# Fitting a minibinder to a strand edge and its neighbouring helix

An exposed β-strand poses a particular chemical problem. Its backbone offers hydrogen bonds, but water already satisfies them, so a binder that pairs with it must also find something for its side chains to hold. Our target, the UPF0102 protein KT71_10337 from Gammaproteobacteria, presents such an edge beside a helix. Every structure and binding effect here is inferred by computation rather than observed.

Here is the target: MVSGDDFEARSAALLKSYGLRILDTQYRCKAGEIDIIACDEHHLLFVEVRARRHRSHGGAAASVNRAKQCRIARCAAYFLNRHPQWCHLPCRFDVIAWEPGCAGQSFEARWIQAAFIT

And here is our starting minibinder, 69 residues long: MRFRVLEAETREEAERLIREIPGERVEVRLGENRVLQGARFEDADGRPQLLEMLVDRSSNERPVRVVPE

Structure prediction before any mutation:
């Protein structure tokens, strides 16, 4: 059984295994929500995690619509206003999109770096 | 963060190397433009997982596959 929290945990593990430090998860403010906030020495990342339980024809799970992009961007601005120690890092908005793999025990994802610009 | 770095000529050879070589982080270069990076972690139930990520210089998309070990 896989829940939304499982894919967020998988995404956090992926980010950590590639050297990112997780700063917060499920960050919420009045403007919106950000699934994962992470950083390394070069970037502050705001990461949206998407997941489907079933493979479908079409395969557009990675897209984040403009309304969601705007909410994420406003929420990121709110985060930076309250945590100015991170304002010196270039920001990047990434997407990690998960779906079931062809084998029933595997999962596939795409980590799309700089998936959108605000 | 550091990967053990190897080279391979084919994607299939790179995948084999990642699965066979112990360690948390392994990188296999596929020519000049692509690398296959492997990392190991435990899922929420404590089960070991192998994560494989393809990095291509020409793309901002990195396909990832997670398989149980």
């Amino acid at each position: 059984m896989v829940s939304g929290d499982d894919f967020e945990a998988r995404s956090a593990a992926l980010l950590k295994s590639y050297g990112l430090r997780i700063l917060d998860t499920q960050y919420r403010c009045k403007a919106g929500e950000i699934d994962i906030i992470a950083c390394d020495e070069h970037h502050l990342l705001f990461v949206e995690v998407r997941a489907r339980r079933h493979r479908s024809h079409g395969g557009a799970a990675a897209s984040v619509n403009r309304a969601k992009q705007c909410r994420i961007a406003r929420c990121a601005a709110y985060f930076l206003n309250r945590h100015p120690q991170w304002c010196h890092l270039p920001c990047r908005f990434d997407v990690i999109a998960w779906e079931p793999g062809c084998a029933g025990q595997s999962f596939e994802a795409r980590w799309i770096q700089a998936a959108f610009i605000t | 963060m550091r990967f053990r770095v190897l080279e391979a000529e084919t994607r299939e050879e790179a995948e084999r190397l990642i699965r066979e070589i112990p360690g948390e982080r392994v990188e296999v270069r596929l020519g000049e433009n692509r690398v296959l990076q492997g990392a190991r972690f435990e899922d929420a139930d404590g089960r070991p997982q192998l994560l494989e990520m393809l990095v291509d210089r020409s793309s901002n998309e990195r396909p990832v596959r997670v398989v149980p070990e």

The binder's fifth strand and the loop before it pair with the target's backbone from Phe107 to Gln113. Other binder side chains cover Ala13, Leu14 and Tyr18 on the target helix. Each design is made from the best sequence so far, which we call the template.

## The fourth and fifth strands

We begin with histidine in place of binder Pro68, which rests against target Gln105. This variant is predicted to bind the target far worse, so proline stays. No reliable bound arrangement emerges, and we can only infer that the rigid proline ring helps shape the end of the pairing strand.

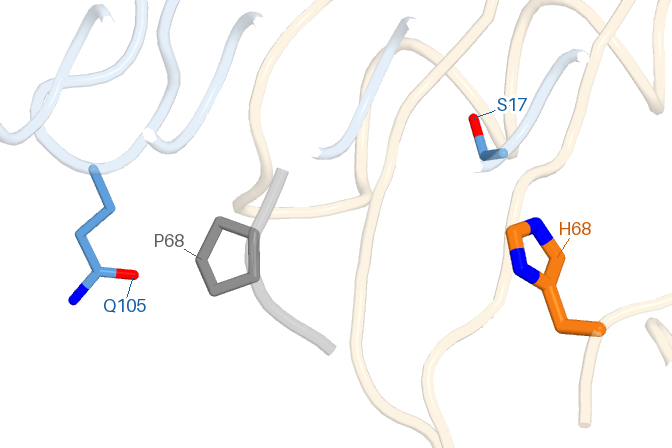
Histidine in place of Pro68 is overlaid on the template's pose near target Ser17 and Gln105, with the old side chain gray, the new one orange and target residues blue. Here and below, any dashes link polar atoms that lie close in one sampled model; the discussion ignores those that don't recur across predictions.

Next comes isoleucine in place of Leu51, a fourth-strand residue that touches target Leu14. Against the target, this design is computed to perform far better, and it becomes the template. Isoleucine keeps Leu14 and also reaches target Tyr18. The two side chains are isomers, so the likely explanation is shape: branching closer to the backbone seems to suit this face of the helix.

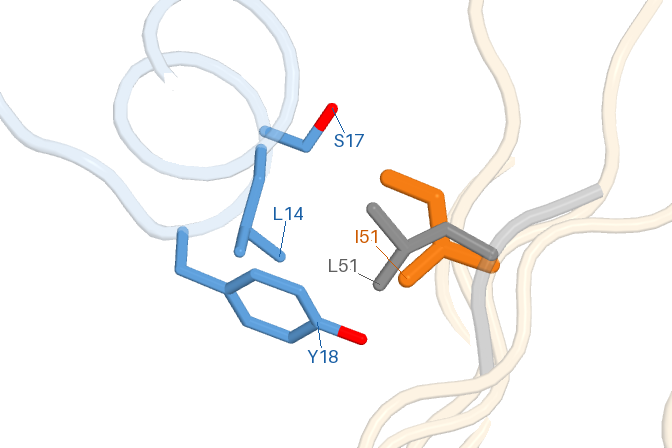
Isoleucine in place of Leu51, with target Leu14, Ser17 and Tyr18.

On the same strand, consider glutamate in place of Gln49, which has no lasting contact with the target. The result is a much weaker predicted binder, and we keep glutamine. The complex cannot be modelled with confidence. Added negative charge may be responsible, but the contacts offer no explanation.

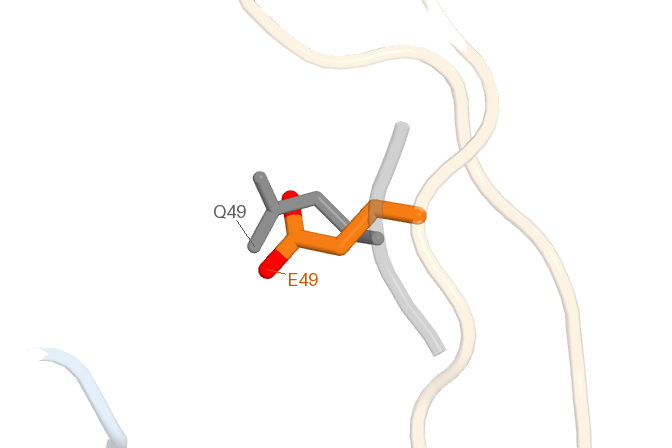
Glutamate in place of Gln49, overlaid on the template's pose, with no target residue near enough to draw.

Now we take serine in place of Met53 together with arginine in place of Pro63. The methionine, on the fourth strand, lies against target Tyr18 and Trp111, while the proline, on the fifth, only grazes target Ala109 and Arg110. The pair is predicted to disfavor binding strongly, and we drop it. The binder's placement becomes uncertain. Serine might leave the aromatic rings uncovered, or arginine might repel Arg110, and we cannot separate those effects.

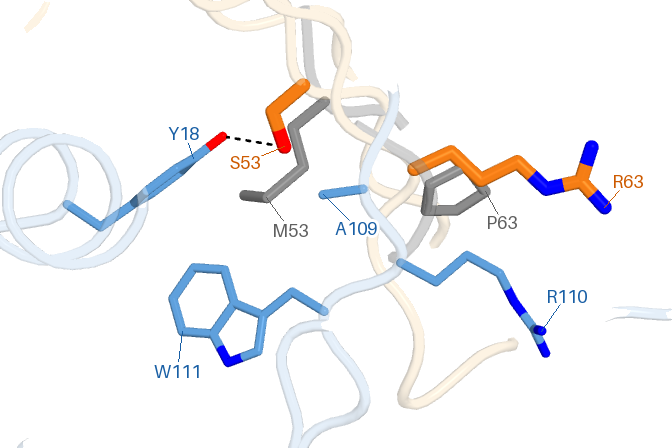
Serine in place of Met53 and arginine in place of Pro63, with target Tyr18, Ala109, Arg110 and Trp111.

Along the fifth strand, we put tryptophan in place of both Glu61 and Val67. Glu61 forms a salt bridge with target Arg110 and touches Ile112, and Val67 meets target Ser106. This variant is expected to bind far worse, leaving the template unchanged. There are no dependable new contacts to inspect. Losing the charge pair is a plausible cause, as is crowding by either large ring.

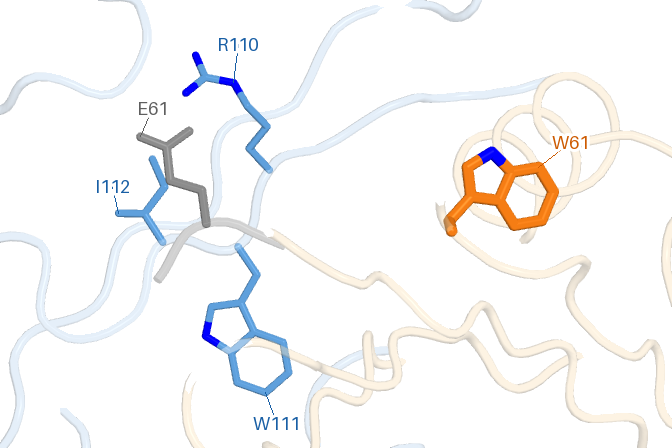
Tryptophan in place of Glu61, overlaid on the template's pose beside target Arg110, Trp111 and Ile112.

What about glutamate in place of Arg62? This fifth-strand arginine pairs its backbone with target Trp111 and leans on Gln113. In the prediction, the design performs far worse than the template, so arginine stays. No convincing complex forms in the model. Glutamate could in principle make the same backbone hydrogen bond, which points toward the side chain's charge or shape.

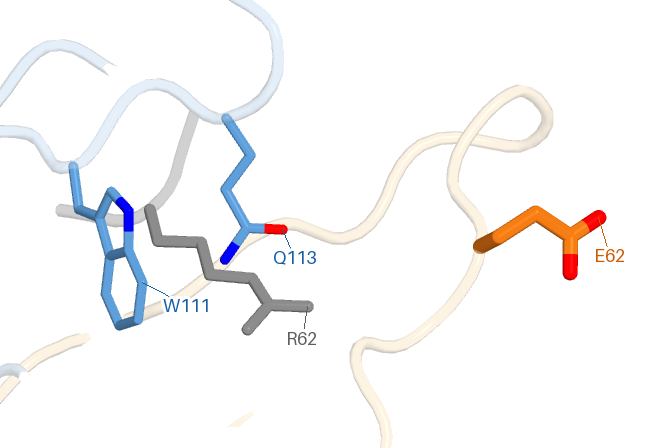
Glutamate in place of Arg62, overlaid on the template's pose near target Trp111 and Gln113.

We also try tyrosine in place of Arg62, beside the same target Trp111 and Gln113. It is a much weaker computed binder, and we set it aside. Its position on the target is again unresolved. Since tyrosine is neutral, negative charge cannot explain both results. More likely, arginine's positive charge or flexible reach is useful here.

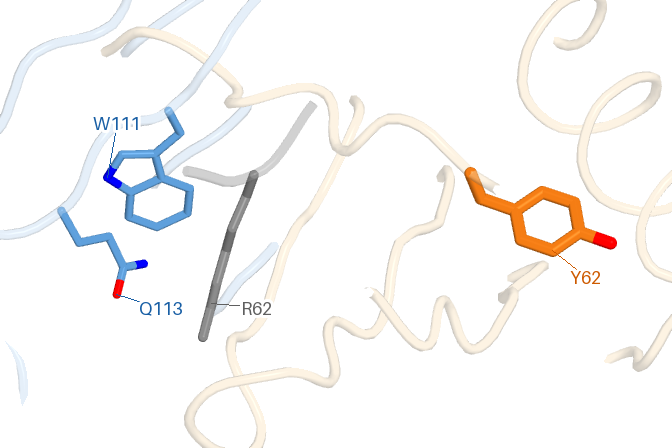
Tyrosine in place of Arg62, overlaid on the template's pose near target Trp111 and Gln113.

## The helix face and its surroundings

On the binder's third strand, we put tyrosine in place of Gln37, which touches target Tyr18 and hydrogen-bonds to it through its own backbone. The substitution strongly disfavors predicted binding, so we retain glutamine. The model gives no trustworthy placement. Aromatic rings often pack well together, but there may be too little room for another one here.

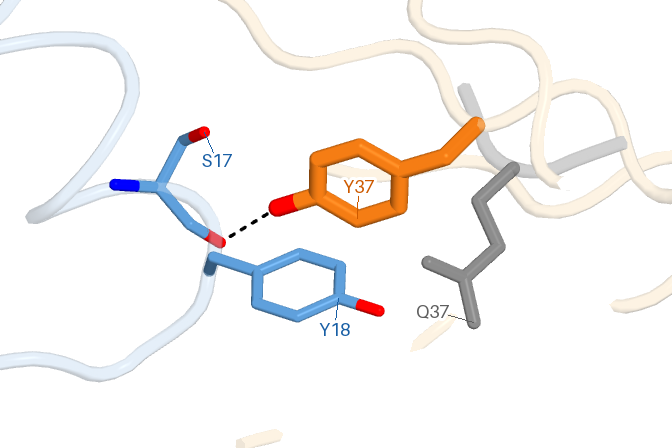
Tyrosine in place of Gln37, with target Ser17 and Tyr18.

Next is serine in place of Thr10, a binder loop residue with no persistent target contact. The variant is predicted to bind about as well, and the template stays. Serine is likewise out of contact, although elsewhere binder Met1 picks up a contact with target Gly19. The missing methyl group apparently matters little.

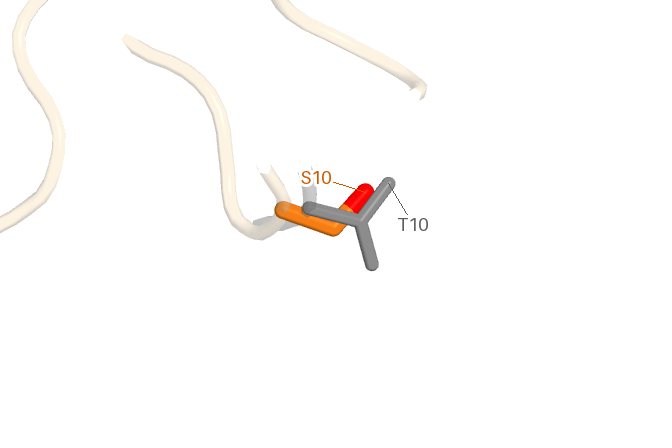
Serine in place of Thr10, with no target residue near enough to draw.

Back on the third strand, we try serine in place of Val35, which also lacks a stable target contact. This design is computed to perform better, and we carry it forward. Serine makes no regular contact either, but binder Arg62 now packs against target Trp111. An indirect adjustment of the sheet is possible, though the contacts do not establish the cause.

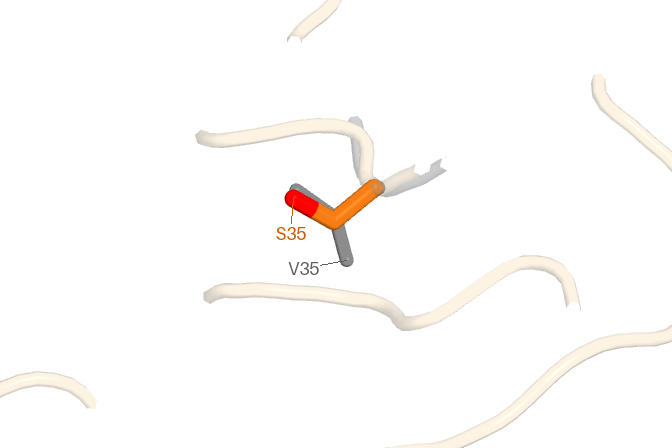
Serine in place of Val35, with no target residue near enough to draw.

With Ser35 present, we return to the fourth strand with leucine in place of Ile51, which spans target Leu14 and Tyr18. The reversal gives a weaker predicted binder, so isoleucine remains. This time leucine touches only Tyr18, and binder Gln37 stops packing against that ring. In neither background does leucine reach both helix residues, which supports our inference about shape.

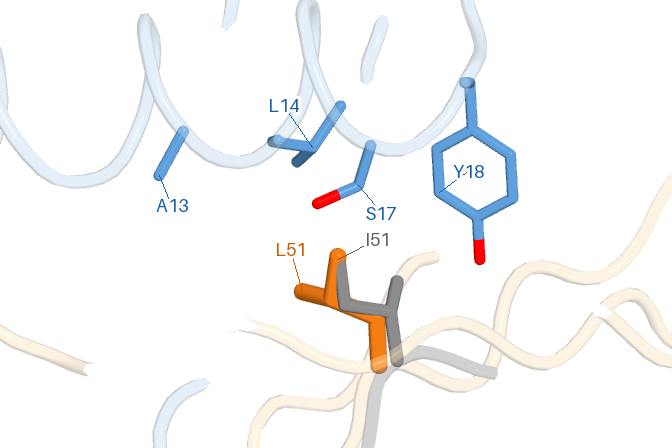
Leucine in place of Ile51, with target Ala13, Leu14, Ser17 and Tyr18.

Now consider methionine in place of Arg25, a binder loop residue that hydrogen-bonds to the backbone of target Ser17. The substitution is expected to disfavor binding, and we keep arginine. Methionine settles against target Ser17 and Tyr18, but the hydrogen bond is gone. Helix ends often expose backbone carbonyls, so a donor probably serves this spot better than extra nonpolar contact.

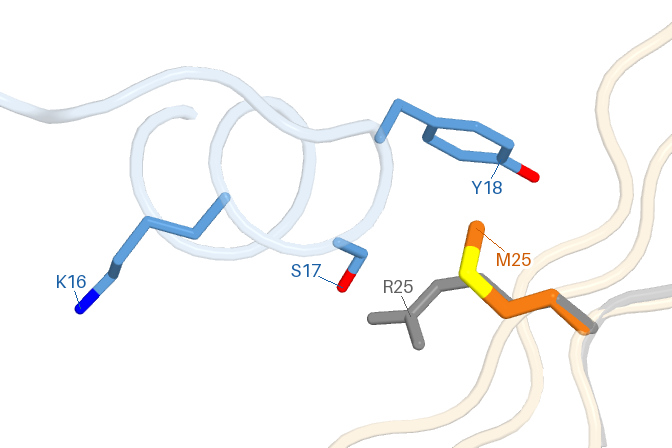
Methionine in place of Arg25, with target Lys16, Ser17 and Tyr18.

## The strand edge and nearby aromatic rings

Here we combine serine in place of Met53 with tyrosine in place of Arg62. Met53 covers target Tyr18 and Trp111, while Arg62 pairs with the Trp111 backbone and touches both that residue and Gln113. The variant is modelled as binding far worse, and we discard it. Its bound geometry is uncertain. The tyrosine alone carries a large penalty in an earlier template, so we still cannot isolate the serine's effect.

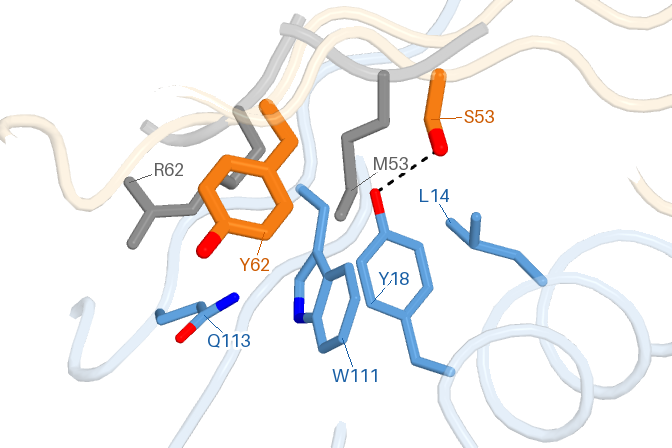
Tyrosine in place of Arg62 and serine in place of Met53, with target Leu14, Tyr18, Trp111 and Gln113.

Farther along the fifth strand, we put isoleucine in place of both Val66 and Val67. Val66 touches target Trp98 and pairs with the backbone of Phe107, while Val67 rests on target Ser106. The design is predicted to perform better, and it becomes the template. Ile66 preserves the valine's contacts, whereas Ile67 only brushes Ser106. Isoleucine may fill more space near Trp98 while still suiting a strand, but the gain belongs to the pair.

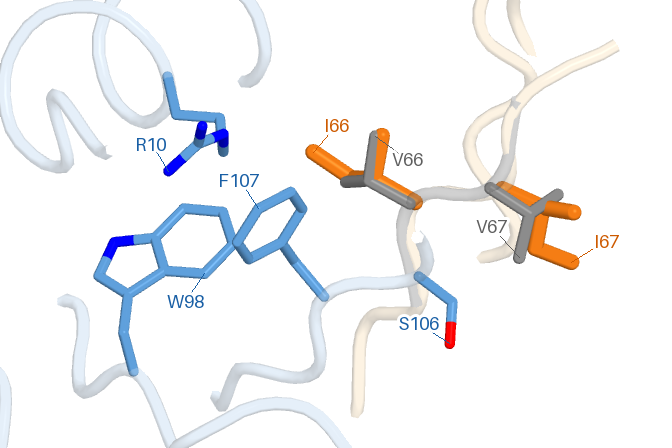
Isoleucine in place of Val66 and Val67, with target Arg10, Trp98, Ser106 and Phe107.

Then we try glutamine in place of both Asn60 and Arg65. From the binder's loop, Asn60 hydrogen-bonds to the backbone of target Gln113, and from the fifth strand, Arg65 lies against target Glu108. This is a much weaker binder by prediction, so neither substitution is kept. We have no secure view of its contacts. The longer amide may miss its backbone partner, or removing a positive charge beside Glu108 may be costly.

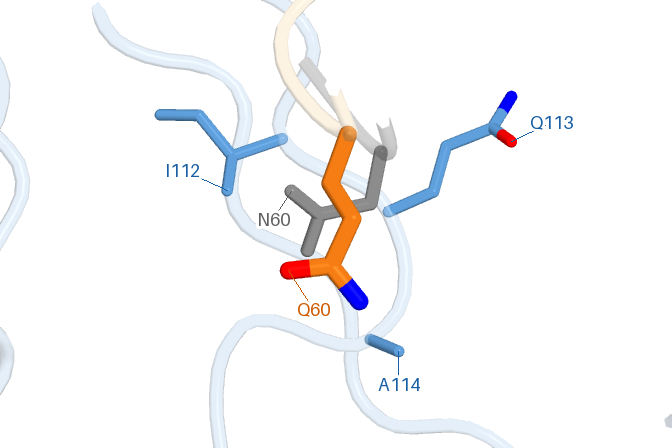
Glutamine in place of Asn60, with target Ile112, Gln113 and Ala114.

In the binder's amino-terminal loop, we put aspartate in place of Phe3, which touches target Tyr18. The substitution has a roughly neutral influence on predicted binding, and the template stands. Aspartate makes no lasting contact, and binder Met1 and Gln37 also stop packing against Tyr18. Binder Arg25 now rests on that ring, which may compensate.

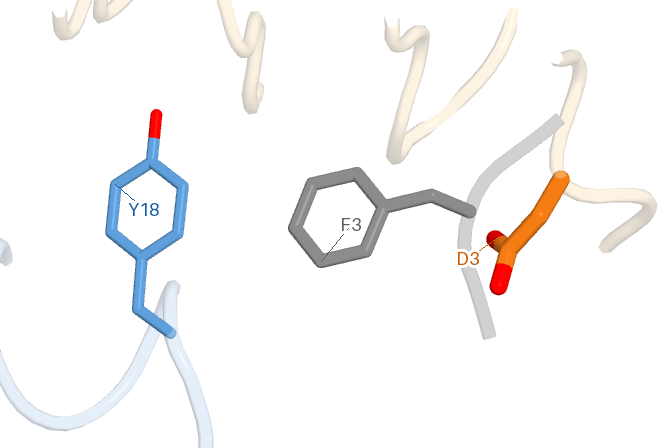
Aspartate in place of Phe3, with target Tyr18.

## The whole interface

The best design carries serine in place of Val35 and isoleucine in place of Leu51, Val66 and Val67. It is predicted to bind far better than the starting design, with a confidently modelled interface.

Its sequence is: MRFRVLEAETREEAERLIREIPGERVEVRLGENRSLQGARFEDADGRPQLIEMLVDRSSNERPVRIIPE

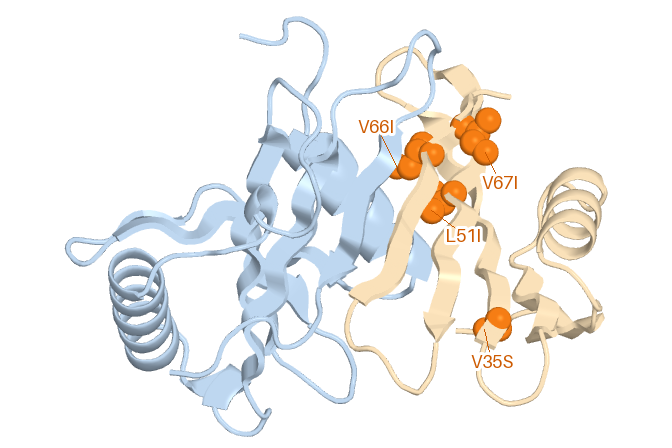
The final complex, with the target pale blue, the binder pale orange and side chains that differ from the start as orange spheres.

So what does this target want? The predictions favor a binder whose backbone pairs with target Phe107, Ala109, Trp111 and Gln113. Along that binder strand, they favor arginine at 62, proline at 68 and isoleucines together at 66 and 67, with Val64 reaching across to target Leu14. Binder Asn60, Glu61 and Arg65 offer complementary polar groups, though each is varied only alongside another substitution.

Against the helix, the predictions favor a β-branched isoleucine at binder position 51, spanning target Leu14 and Tyr18, with glutamine at 37 and a hydrogen-bond donor at 25. Binder Met53 bridges target Tyr18 and Trp111 and seems worth keeping, while the ring at position 3 appears dispensable. Outside the direct contacts, serine is preferred to valine at 35.

The substitutions to avoid, by these predictions, include tyrosine at 37 or 62, glutamate at 49 or 62, histidine at 68, and tryptophans together at 61 and 67.